The target was a bacterial cysteine hydrolase of the isochorismatase family.

Target sequence: MASTGQRLKGRDGTARTALLLIDFINDLDFEHGERLAPQALAAARATAALRARAYEAGVPVIYVNDNFGRWQSRFDQAVRHCRRAGGRGRQIARLLAPRTQDYFVLKPMHSGFYLTSLSLLLEHLGVRRLILTGLLADSCVLFTAHDAYLHRYRITVPPDCVASIEPAHAEQALEHMRRNLKALIKPSTKIQFRGEHGA

Starting minibinder sequence: MPGKLILLVSTDDPEIIRRIVREVSEATGVPEENIVVIRVSEERLRRLAEHNDAFIVIDIEGVKVLADRSSDEKANEGLLPMARASR

The two are predicted to dock like this:
Amino acid sequence: MASTGQRLKGRDGTARTALLLIDFINDLDFEHGERLAPQALAAARATAALRARAYEAGVPVIYVNDNFGRWQSRFDQAVRHCRRAGGRGRQIARLLAPRTQDYFVLKPMHSGFYLTSLSLLLEHLGVRRLILTGLLADSCVLFTAHDAYLHRYRITVPPDCVASIEPAHAEQALEHMRRNLKALIKPSTKIQFRGEHGA
Amino acid sequence: MPGKLILLVSTDDPEIIRRIVREVSEATGVPEENIVVIRVSEERLRRLAEHNDAFIVIDIEGVKVLADRSSDEKANEGLLPMARASR
């Protein structure tokens, strides 16, 4: 430990890190949705625990969600649809129910940055590091990570907070992000919100 | 379940911004502390407005405001008259 010279860098970690929840509000009503559902639910449970710690640390939580075309760009309609009785995405929508302090960004395409307010919001919040969670690891999470890298964000992806239809595809996407996007692949339980990193 | 409401504007006039926040809060029921105003250039605002599916375009005192859609149907319902009144 440096004597008196090592200092924690930010305020309670809030202005420098944001937690992104990508496409968790999802009815999973597509051809392979039944195969994704168990992995998506496991990822949602880990993400709910991480989100609770993010709230305690004052870290902004941002939902980045496909508008699904059918819901006319209304996030509350998407949440209500997914919470309907018998819906395949109901448990996830309950676990990750948005709260009043959360931010919502609807996206028309795979990347959360494409044609959205996300980059403007992150600049406004003074964010320099992103923790990416969500569905699918090899699709919207991956595309969002690529754009985040191009915008010079530092990226962390907890492997227990992402899912793909095939687990091997998630593993491949995570390795790609680690090697090519310099992403930190770190279990959600090992993520710390109040420490100085790289000092 | 309402979250933060994001407004994009091109003005940096604090008086106009305060009035925008007040009018949006009154129309939507979203508390002012949950309204986030982000200033962008007029060019970026125009480009984003071309994709209205993600935004509600409103005009307040001649200032174009892009409201990122909220999680609350009531909030969106409150913004619609402001969009219609500006036409």

However plausible, the structures and binding effects described here were all computed, not measured.

## Mutant 1: I38L

I38L, in the binder's second strand, was predicted to improve binding greatly. Ile38 had rested against Leu120 and His124 on a target helix, and leucine kept both contacts while also reaching Leu121. Moving the branch one carbon away from the backbone probably gave a better fit to this largely nonpolar patch. Elsewhere, binder Leu48 met target Thr116, and binder Asn52 gained contact with target Pro108 and a hydrogen bond to the Leu106 backbone. This mutant became the parent sequence.

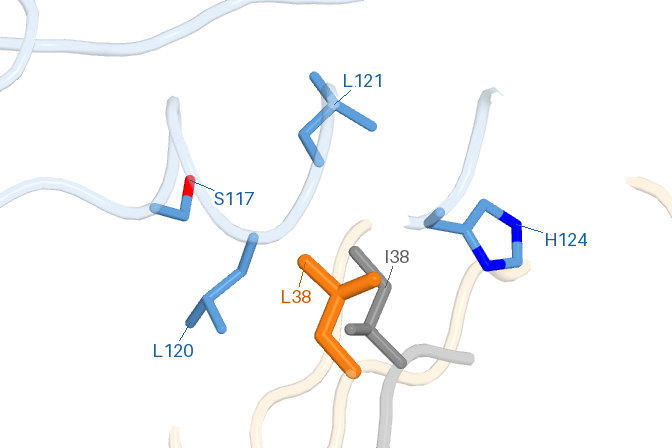
I38L is shown with the old side chain in gray, the new one in orange, and target Ser117, Leu120, Leu121 and His124 in blue. The close-ups each come from a single predicted structure, whose polar contacts are dashed; some don't hold up in repeat predictions, and the text doesn't count them.

## Mutant 2: F55H

With F55H, in the binder's third strand, predicted binding was reduced. Phe55 had only grazed target Leu115 and Ser117, and histidine made no lasting contact with the target. The smaller, more polar ring may have filled this space less well, or given the binder's own fold less support. Phe55 was retained.

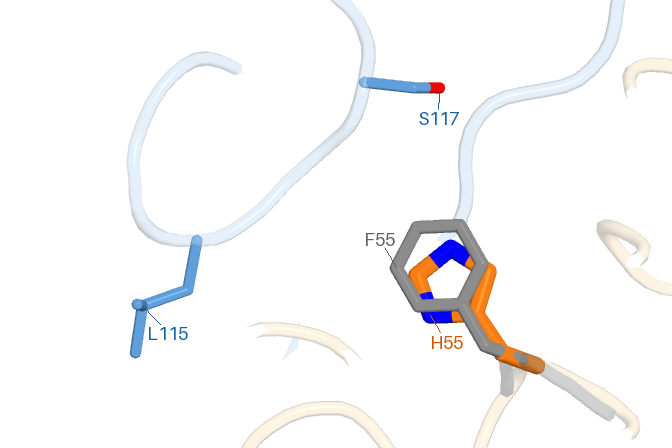
F55H is shown beside target Leu115 and Ser117.

## Mutant 3: H51I

H51I, in the binder's second helix, was predicted to be harmful and was dropped. Both side chains lay against target Leu115, so the local contacts did not explain the result, although binder Ser71 lost its contact with target Phe75. Isoleucine branches next to the backbone, a shape that may have sat awkwardly at this point in the helix.

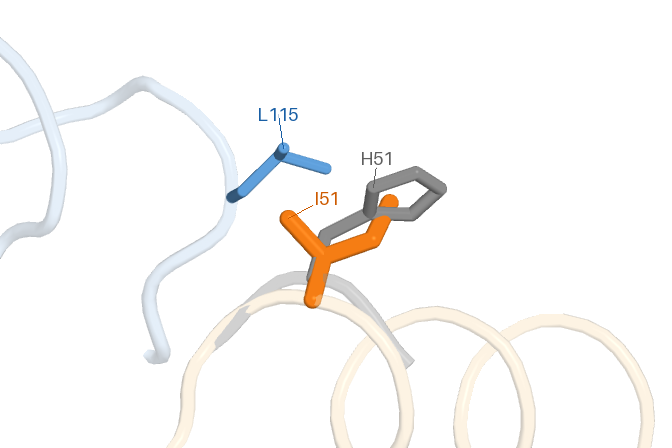
H51I is shown next to target Leu115.

## Mutant 4: S71V

The modelled interface improved with S71V, in the binder's third helix. Serine had touched target Phe75, whereas valine reached both Phe75 and Phe104. Two methyl groups plausibly suited these aromatic rings better than a hydroxyl did. Binder Glu73 also gained a backbone hydrogen bond to target Asp76. The parent sequence now carried I38L/S71V.

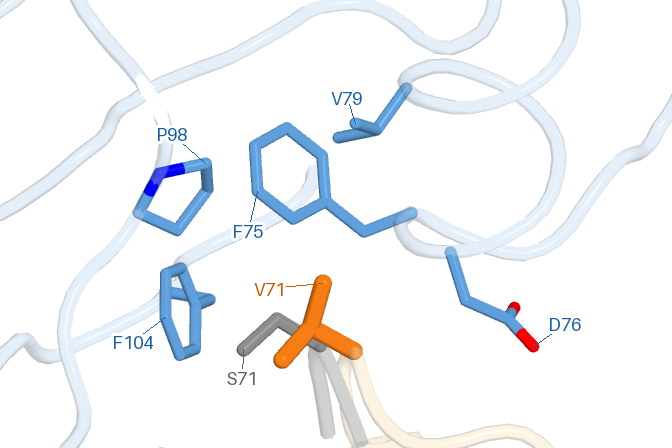
S71V is shown among target Phe75, Asp76, Val79, Pro98 and Phe104.

## Mutant 5: V40A

V40A, in the binder's second strand, was expected to enhance affinity. Alanine touched target Leu120 as valine had, while binder Glu73 lost a salt bridge to target Arg80, so the contacts offered no clear reason for the gain. One possibility is that a smaller side chain eased crowding around Leu120. The parent sequence became I38L/V40A/S71V.

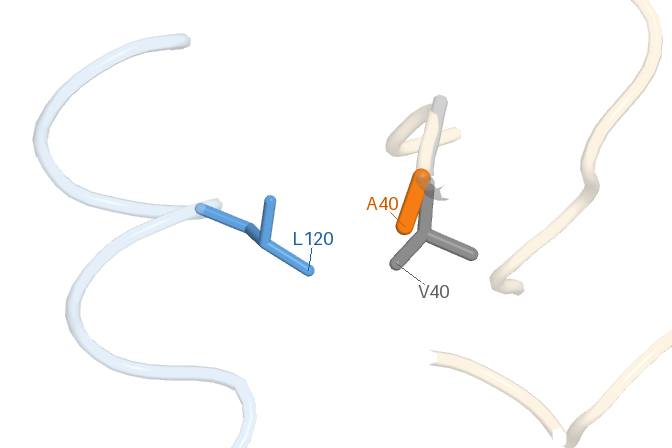
V40A is shown with target Leu120.

## Mutant 6: K4D

K4D, in the binder's N-terminal loop, was predicted to impair binding. Lys4 had lain along target Gln101 and Tyr103, and its backbone had hydrogen-bonded to that of Asp102. Aspartate still touched Tyr103 and formed a hydrogen bond to it, but lost the other two residues. Lysine's long side chain probably helped hold the backbones together, and a negative charge near target Asp102 may also have been unfavorable. Lys4 stayed.

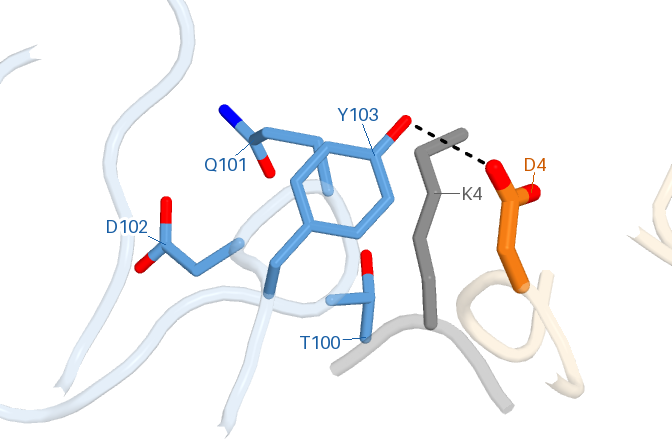
K4D is shown alongside target Thr100, Gln101, Asp102 and Tyr103.

## Mutant 7: R44E

Predicted binding was essentially unchanged by R44E, in the binder's second helix. Arg44 had hydrogen-bonded to target Ser119 and leaned on Leu120, while glutamate only brushed Leu120. That the site tolerated both a reversed charge and a lost hydrogen bond suggested that these contacts contributed little. The mutation was not carried forward.

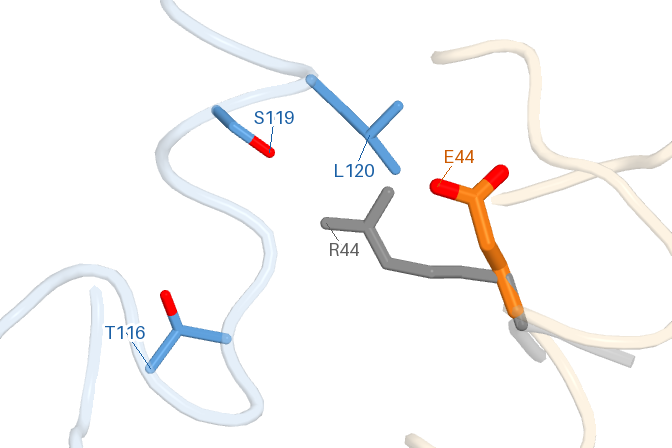
R44E is shown near target Thr116, Ser119 and Leu120.

## Mutant 8: A54V

With A54V, in the loop before the binder's third strand, the modelled interface deteriorated sharply. Valine kept alanine's contact with target Leu106, but binder Asn52 lost its hydrogen bond to the Leu106 backbone, and binder Leu48 parted from target Thr116. New contacts from binder Leu8 to target Leu120 and from binder Phe55 to target Ser117 did not compensate. The extra bulk probably wedged neighboring binder residues away from the target. Ala54 was kept.

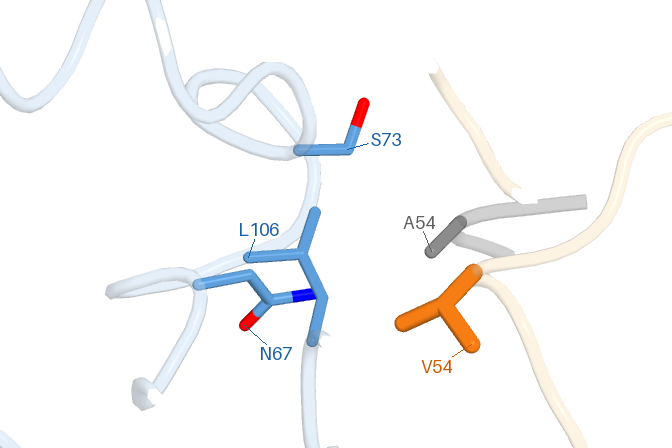
A54V is shown with target Asn67, Ser73 and Leu106.

## Mutant 9: E73D

E73D, in the binder's third helix, was predicted to be harmless but brought no advantage. Glu73 had rested on target Arg74 and formed a salt bridge with it. Aspartate bridged to both Arg74 and Arg80 and made a backbone hydrogen bond to target Asp76, while binder Asn76 reached Arg74. However, the new carboxylate also lay near that of Asp76, and repulsion may have offset the gains. The parent sequence kept Glu73.

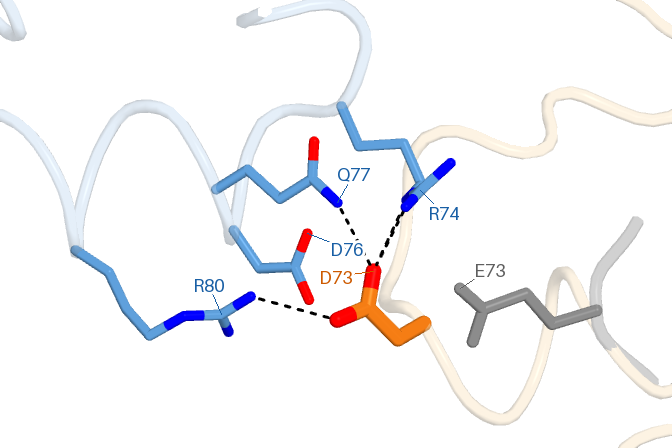
E73D is shown with target Arg74, Asp76, Gln77 and Arg80, with the old binder laid onto the new pose.

## Mutant 10: R19E

R19E, in the binder's first helix, left predicted binding about the same. Neither side chain made a persistent contact with the target, which probably explained the indifference to charge. Elsewhere, binder Glu73 gained a salt bridge to target Arg80 and binder Asn76 touched target Arg74, with no evident benefit. Arg19 remained.

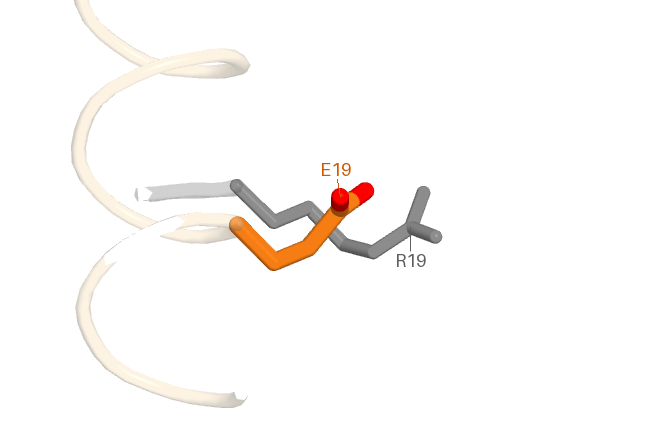
R19E is shown with no target residue close enough to be drawn.

## Mutant 11: H51L

H51L, in the binder's second helix, was predicted to be neutral and was not adopted. Leucine lay against target Leu115, as histidine and isoleucine had. Histidine's polar ring therefore seemed dispensable, and the earlier penalty for isoleucine more likely reflected shape than hydrophobicity, although the two mutants came from different parent sequences.

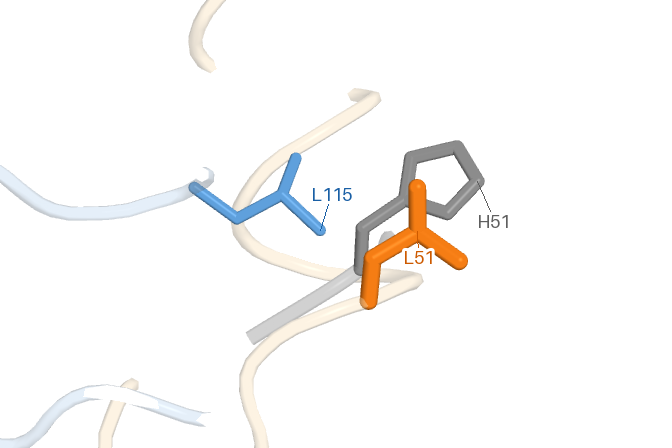
H51L is shown beside target Leu115.

## Mutant 12: F55K

F55K, in the binder's third strand, was expected to reduce affinity severely. Phenylalanine's light touch on target Ser117 disappeared, and lysine found no stable partner on the target. The binder also shifted its pose, and its Ala54 lost contact with target Leu106. A flexible, charged side chain in place of the ring may have disturbed the packing that positioned the adjoining loop. The mutation was discarded.

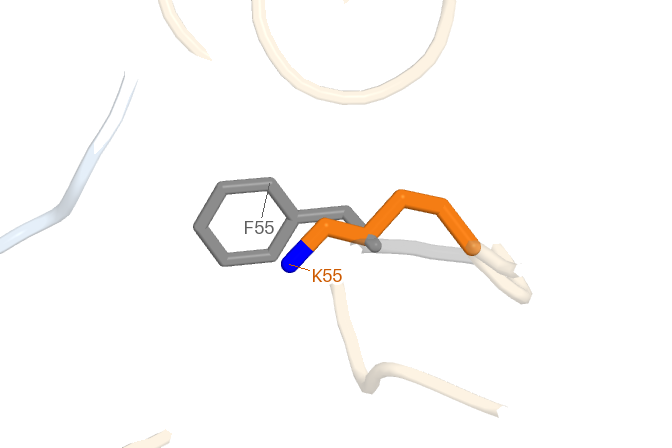
F55K is shown with the old binder laid onto the new pose and no target residue near enough to be drawn.

## Mutant 13: D68E

The modelled interface neither improved nor deteriorated appreciably with D68E, in the binder's fourth strand. Asp68 had sat against target Phe104. The longer glutamate instead hydrogen-bonded to target Ser117 and the Leu106 backbone, while binder Val71 regained a contact with Phe104 that came and went between models. The new bonds may only have repaid the cost of taking a carboxylate out of water. Asp68 was retained.

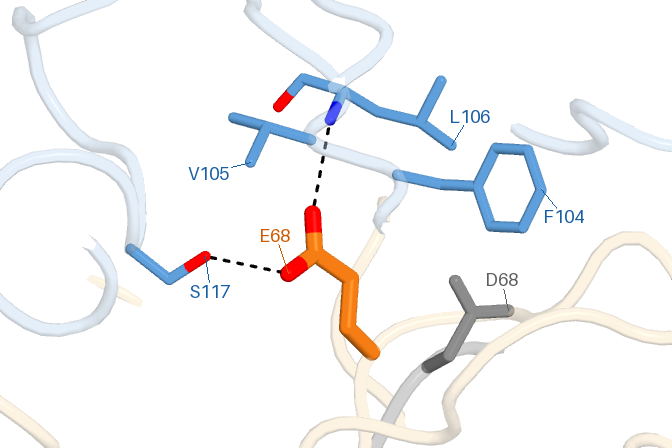
D68E is shown with target Phe104, Val105, Leu106 and Ser117.

## Mutant 14: L38Y

L38Y, in the binder's second strand, was predicted to be very harmful. Tyrosine still touched target Leu120 and His124 and hydrogen-bonded to their backbones, but it lost Leu121 and the pose shifted. Binder Lys4 lost target Gln101 and the backbone bond to Asp102, and binder Leu48 left target Thr116. Binder Met1 reached target Gln101 and binder Asp68 bonded to target Ser117, while binder Glu73 approached the like charge of target Asp76. The ring was probably too large to fit without displacing the binder, and Leu38 stayed.

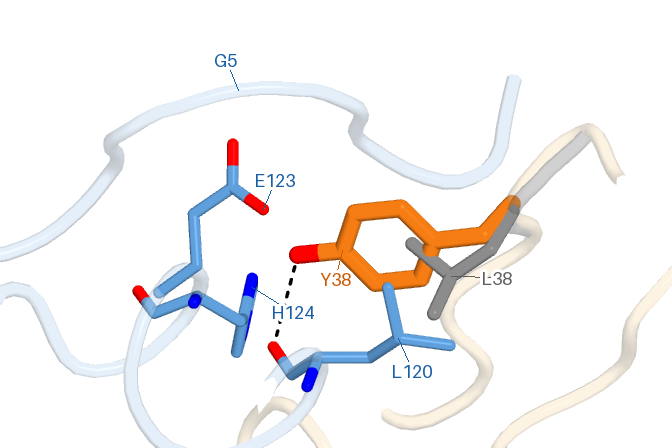
L38Y is shown with target Gly5, Leu120, Glu123 and His124, with the old binder laid onto the new pose.

## Mutant 15: F55S

Predicted binding was greatly reduced by F55S, in the binder's third strand, and the mutation was not kept. Serine lost phenylalanine's glancing contact with target Ser117, although binder Leu8 met target Leu120 and binder Val71 met target Phe104. So slight a loss hardly explained the outcome. Together with the histidine and lysine mutants, it suggested that a large nonpolar ring here supported the binder's own structure beside the interface.

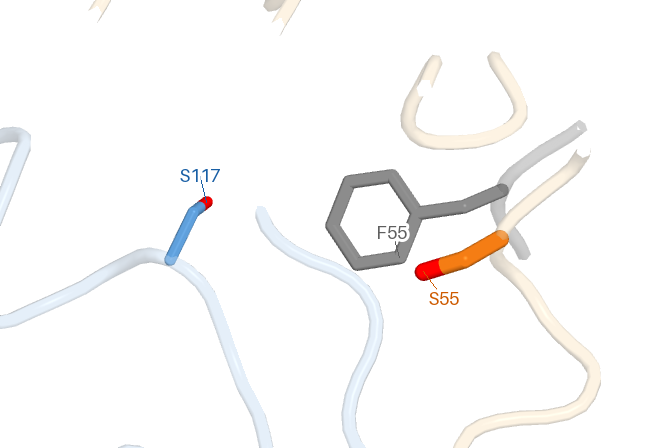
F55S is shown near target Ser117.

## The final design and the target's preferences

The best design overall was I38L/V40A/S71V, with a confidently modelled interface and predicted binding far better than that of the starting sequence.

Final sequence: MPGKLILLVSTDDPEIIRRIVREVSEATGVPEENIVVLRASEERLRRLAEHNDAFIVIDIEGVKVLADRSVDEKANEGLLPMARASR

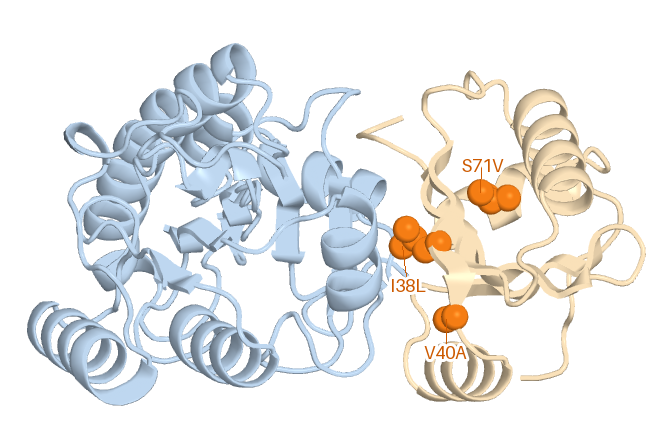
The final complex is shown with the target in pale blue, the binder in pale orange and the I38L/V40A/S71V side chains as orange spheres.

The predictions favored closely fitted nonpolar side chains. Against the target helix bearing Leu120, Leu121 and His124, they preferred leucine to isoleucine or tyrosine at binder position 38, and alanine to valine at 40. Near target Phe75 and Phe104, they preferred valine to serine at binder position 71, although its contacts did not persist in the final model.

They also favored keeping a small alanine at binder position 54 against target Leu106, phenylalanine at 55, and lysine at 4 along target Gln101 to Tyr103. Binder Leu48 and Asn52 were never mutated, but their contacts appeared with the large predicted gain, and one or both slipped in two of the large losses. Binder positions 19, 44, 68 and 73 each tolerated the one acidic replacement tried, and 51 accepted leucine.

The models argued against added bulk at binder positions 38 and 54, polar or charged residues at 55, isoleucine at 51 and aspartate at 4. Overall, shape appeared to matter more to predicted binding than extra hydrogen bonds or salt bridges.